# Nanobody swaps against a heavy-metal-associated domain

The target is a heavy-metal-associated domain-containing protein from Chloroflexota.

Target sequence: MTQQLQWTTLWVDSTDRRNWPQRLRDAFNLPGVEQIVPNPKNGQVRVRYNPSLVTTFQLNAHLRAAGL

Starting nanobody, numbered sequentially: QLQLQESGPGLVKPSETLSLTCTVSGGSISDDDYVWSWIRQPPGKGLEWIGHILYSWFTNYNPSLENRVTISVDTSKNQFSLKLSSVTAADTAVYYCARSDIDSEDPDDYDYRGQGTLVTVSS

All structures and binding effects here come from computation, not from experiment.

## 1. L54Y/S104W

In the starting nanobody, the first reference, CDR2 residue L54 rests against target P38, and the backbone of S104 in CDR3 hydrogen-bonds to target R46. The predicted outcome of L54Y/S104W is a loss of binding. The mutant cannot be placed reliably on the target. Either ring may be too bulky for its site.

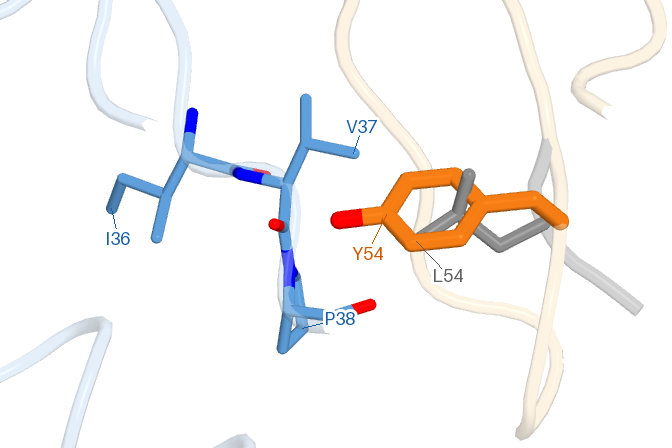
L54Y beside target I36, V37 and P38, with the old side chain gray, the new one orange and target residues blue. Only one of the repeated predictions is pictured each time, with dashes for its possible hydrogen bonds; only those that persist from model to model count as bonds in the text.

## 2. F58I/P107A

Binder F58 in CDR2 lies against target P21, R25, I36 and P38, while P107 in CDR3 grazes target W7. If these swaps were made, binding would be expected to suffer. No dependable pose emerges. Isoleucine may fail to span the patch between helix and strand that the ring covers, although P107A could also contribute.

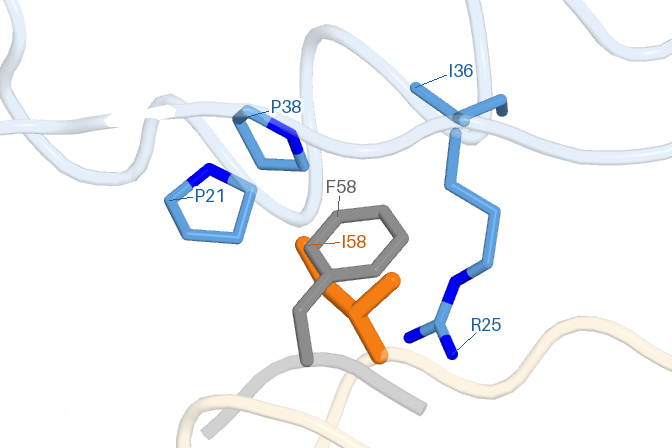
F58I among target P21, R25, I36 and P38.

## 3. V35W/N60D

Binder V35 in CDR1 has no lasting contact. N60 in CDR2 touches target Q35 and hydrogen-bonds to target R25 and the I36 backbone. Relative to the reference, the pair keeps predicted affinity at about baseline.

W35 reaches target V37 and P38, while D60 keeps only the backbone bond. Binder H52 engages target I36 and V37, and binder L54 shifts from target P38 to P40. Gains and losses may cancel.

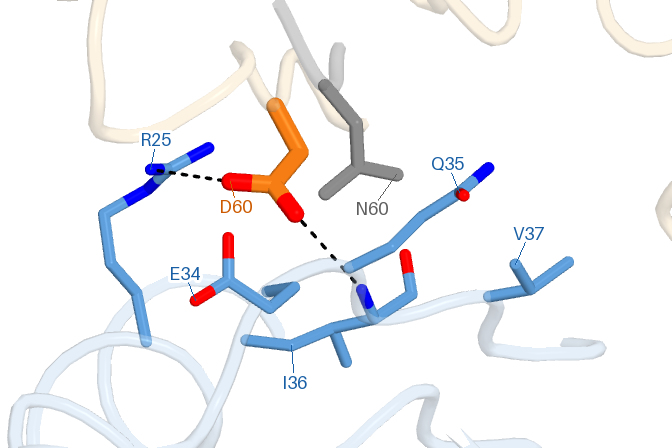
N60D near target R25, Q35 and I36.

## 4. D103P/E105Y

In CDR3, the backbone of D103 hydrogen-bonds to target R46, and E105 brushes target W7 and R46. The computed outcome is weaker binding. The mutant has no trustworthy placement. Proline lacks a backbone NH and could distort the loop, but the tyrosine's effect is not separated from it.

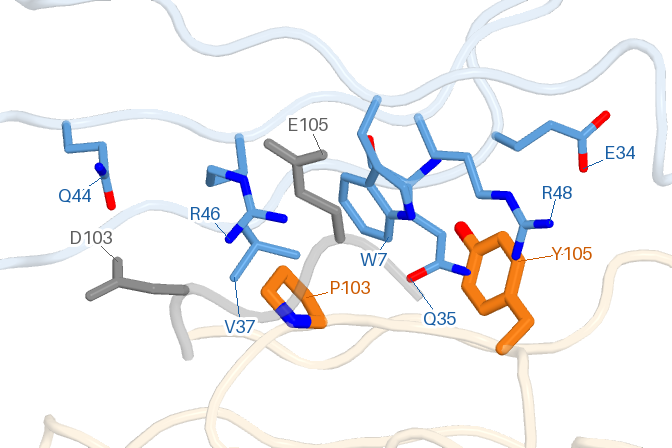
D103P/E105Y near target W7, R46 and R48.

## 5. Y55F/S104D

Binder Y55 in CDR2 makes no consistent contact, and S104 bonds through its backbone to target R46. With both swaps made, binding is predicted to improve, and this mutant becomes the reference.

F55 settles against target P38 and P40, and D104 retains the backbone bond. Losing the hydroxyl may suit the nonpolar prolines, and an acid may suit the nearby arginine. Neither swap is tested alone.

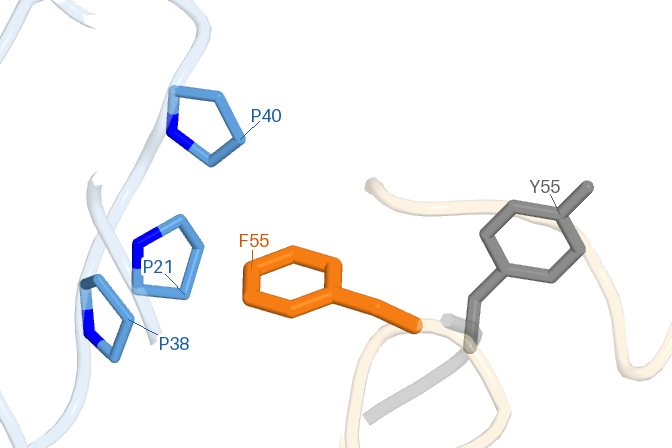
Y55F beside target P21, P38 and P40.

## 6. D104N/D106E

Binder D104 has a backbone hydrogen bond to target R46, which binder D106 only skims. Against the reference, these swaps leave modelled affinity about level. N104 and E106 behave like their predecessors, and binder P107 now leans on target R46. A negative charge at 104 therefore seems dispensable.

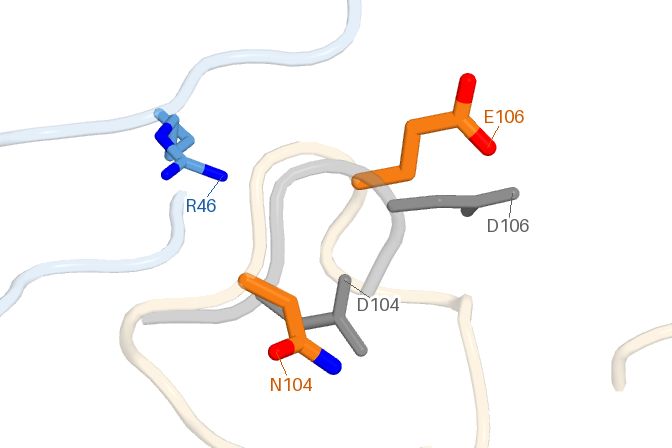
D104N/D106E next to target R46.

## 7. L54Y/N60Y

In the reference, L54 touches target V37, while N60 touches target Q35 and bonds to the I36 backbone. The predicted result of the two tyrosines is a loss of binding. No reliable complex forms in the model, perhaps because the rings crowd the target strand. Both mutants containing L54Y fare worse, but each carries another swap.

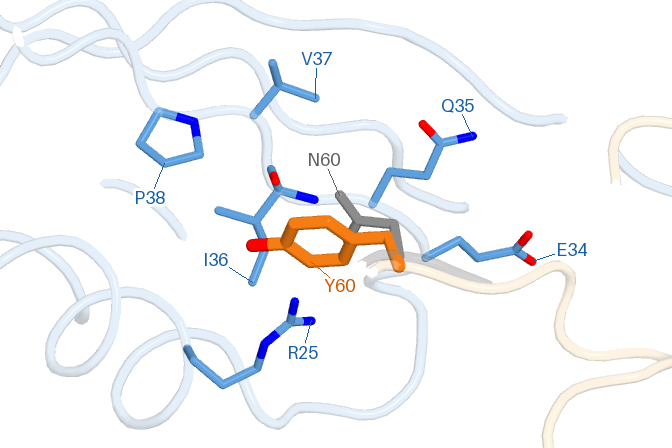
N60Y near target R25 and residues E34 to P38.

## 8. D103E

Binder D103 now hydrogen-bonds to target N39 and forms a salt bridge with target K41. If it were lengthened to glutamate, binding would be expected to change little. E103 only grazes target N39, N42 and R46, which suggests that the aspartate's polar contacts contribute little.

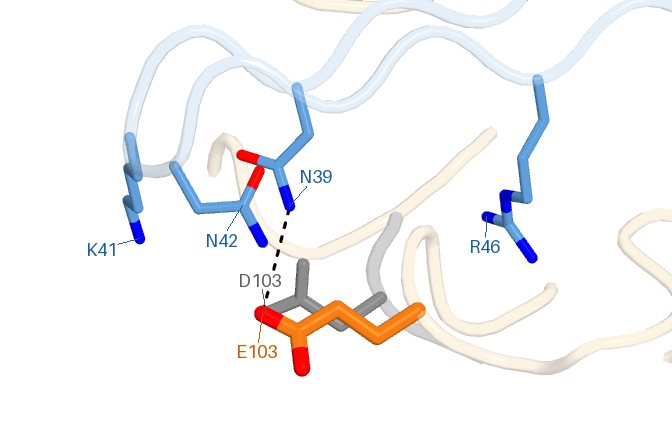
D103E with target N39, K41, N42 and R46.

## 9. V35I

Binder V35 still lacks a stable partner. Compared with the reference, V35I raises predicted affinity and is carried forward. I35 just reaches target V37. The extra carbon may fill a small hydrophobic gap, though so light a contact hardly explains the gain by itself.

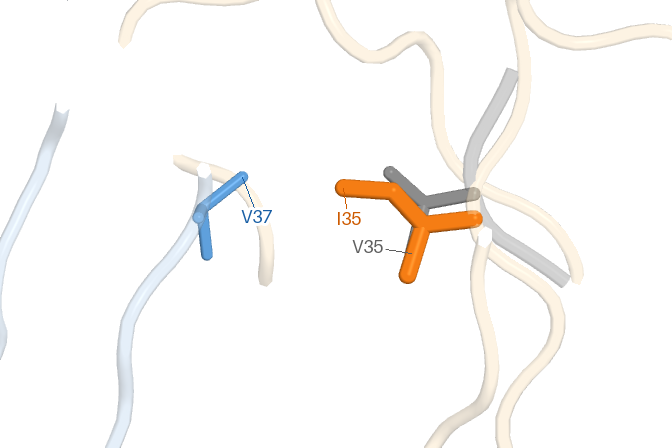
V35I opposite target V37.

## 10. E105D/D108N

In CDR3, the E105 backbone bonds to target R46, and D108 forms a salt bridge with target R48. The computed outcome is no real change in binding. D105 merely brushes target R46, as N108 does target W7, Q35 and R48. The lost interactions appear unimportant, possibly because water competes for these polar groups.

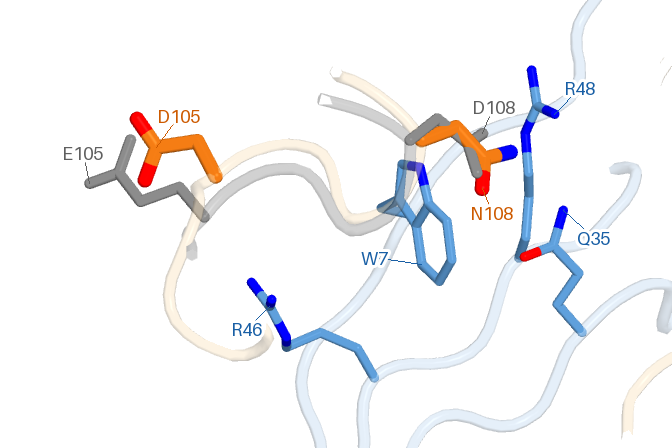
E105D/D108N near target W7, Q35, R46 and R48.

## 11. N60F/P107W

Binder N60 meets target Q35 and the I36 backbone, and P107 sits against target W7 and R46. If both became aromatic, binding would be severely compromised, according to the prediction. The mutant finds no convincing pose. Phenylalanine cannot supply a side-chain hydrogen bond, and tryptophan adds bulk while removing proline's rigidity, so either could be responsible.

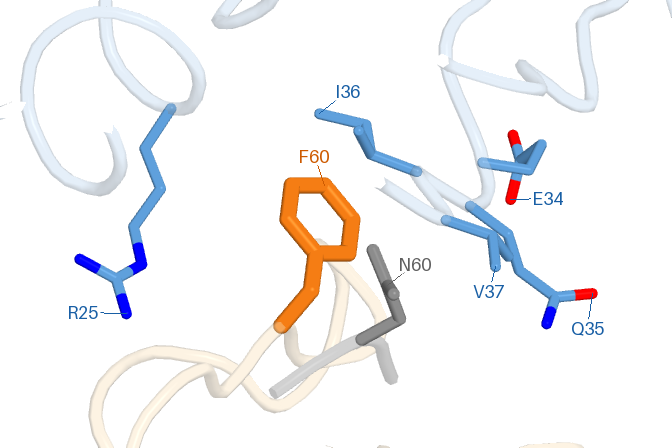
N60F beside target R25, Q35 and I36.

## 12. N60S/D108N

Binder N60 touches target Q35 and bonds to the I36 backbone, while D108 pairs with target R48. With the reference as the baseline, N60S/D108N raises computed affinity, and both swaps are kept.

S60 preserves the backbone bond, and N108 hydrogen-bonds to target Q35. Binder H52 now rests on target Q35 and bonds to both it and the I36 backbone. The smaller serine may let the strand approach more closely. D108N brings no gain alongside E105D in mutant 10, but it may still contribute here.

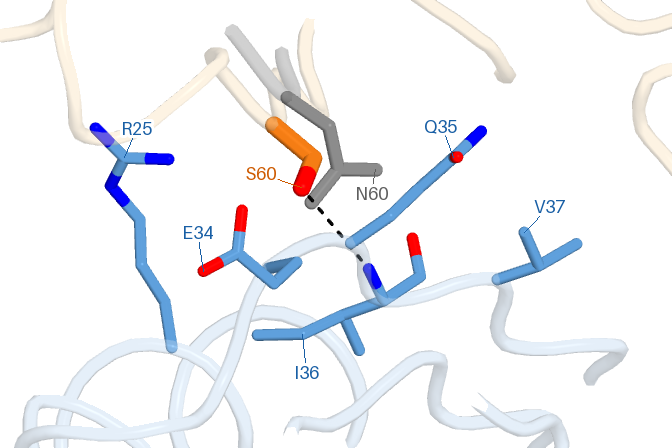
N60S with target R25 and residues E34 to V37.

## 13. D103P

Binder D103 bonds to target N39 and pairs with target K41. The predicted outcome of D103P alone is a large loss of binding. No credible pose remains. Since glutamate gives up the same interactions harmlessly, the likely cause is proline's constraint on the CDR3 backbone or its missing NH.

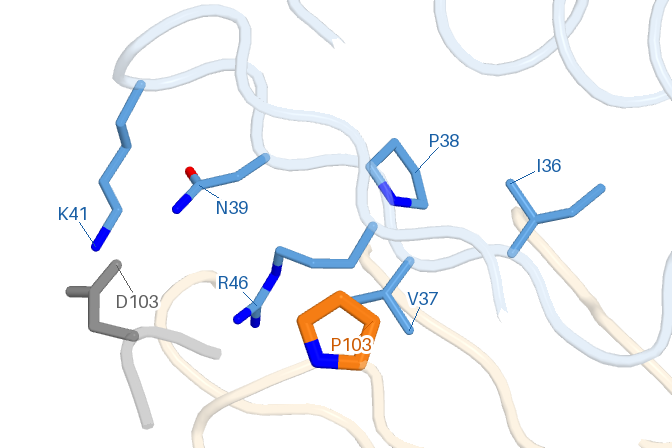
D103P near target N39, K41 and R46.

## 14. S60T

Binder S60 hydrogen-bonds to the backbone of target I36. If threonine replaced it, predicted binding would be essentially untouched. T60 keeps the bond and also touches target Q35, so there seems to be room for a methyl group but little benefit from it.

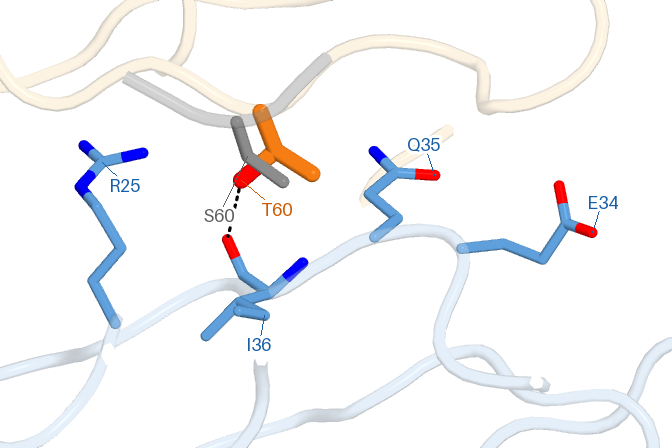
S60T beside target R25, E34, Q35 and I36.

## 15. W57E/E105D

Binder W57 in CDR2 lies on target P21, and E105 now only skims target R46. Relative to the reference, the pair raises modelled affinity and is adopted.

E57 and D105 keep those same contacts. Binder F55 trades target P38 for W20 and N39, binder F58 also reaches target W20, and binder D103 loses its salt bridge to target K41. Removing the bulky tryptophan may let the neighbouring rings seat better, although W57E is not tested alone.

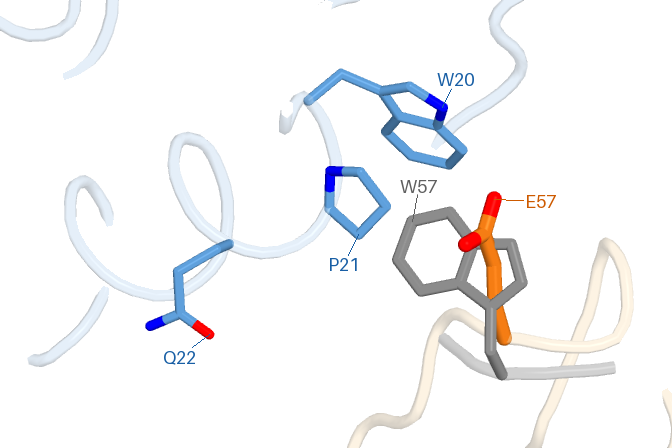
W57E next to target W20, P21 and Q22.

## 16. L54R/E57L

Binder L54 contacts target P38, and E57 contacts target P21. The computed outcome of these swaps is a steep loss of binding. The mutant cannot be positioned with confidence. A long, charged arginine probably suits the nonpolar patch poorly, but a role for E57L is not excluded.

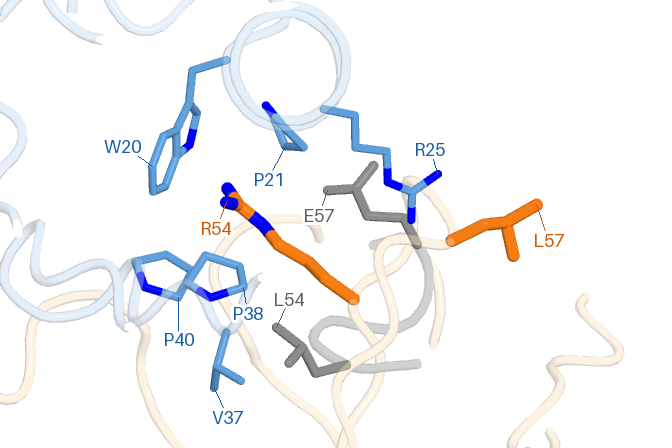
L54R/E57L near target W20, P21, V37 and P38.

## The resulting design

The best design is mutant 15, which carries V35I/Y55F/W57E/N60S/S104D/E105D/D108N. It has a confidently modelled interface and is predicted to bind far better than the start.

Its sequence: QLQLQESGPGLVKPSETLSLTCTVSGGSISDDDYIWSWIRQPPGKGLEWIGHILFSEFTSYNPSLENRVTISVDTSKNQFSLKLSSVTAADTAVYYCARSDIDDDDPNDYDYRGQGTLVTVSS

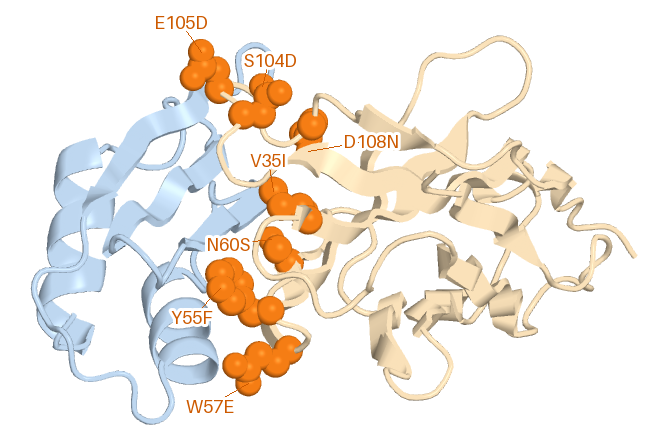
The whole complex, with the target pale blue, the binder pale orange and side chains that differ from the start as orange spheres.

## What this target wants

The predictions favor hydrophobic coverage of the target's helix and neighbouring strand. Binder F58 spans target W20, P21, L24, R25, I36 and P38, supported by phenylalanine at 55, leucine at 54 and isoleucine at 35. Position 57 does not need a large ring. Framework residues W49 and P63 rest on target Q35 and E34, respectively.

They also favor polar partners along that strand. A small hydrogen-bonding residue at binder position 60, serine or threonine, meets the target I36 backbone, while binder H52 and N108 bond to target Q35. CDR3 holds target R46 through the backbones of I102 and D104, with P107 against target W7, V37 and R46. Binder D33 retains a salt bridge to target K41, but those from positions 103 and 108 appear expendable.

The clearest swap to avoid is proline at binder position 103. Tyrosine or arginine at 54, aromatics at 60, tryptophan at 104, leucine at 57 and replacement of F58 or P107 also look unfavorable, though that evidence comes only from paired swaps.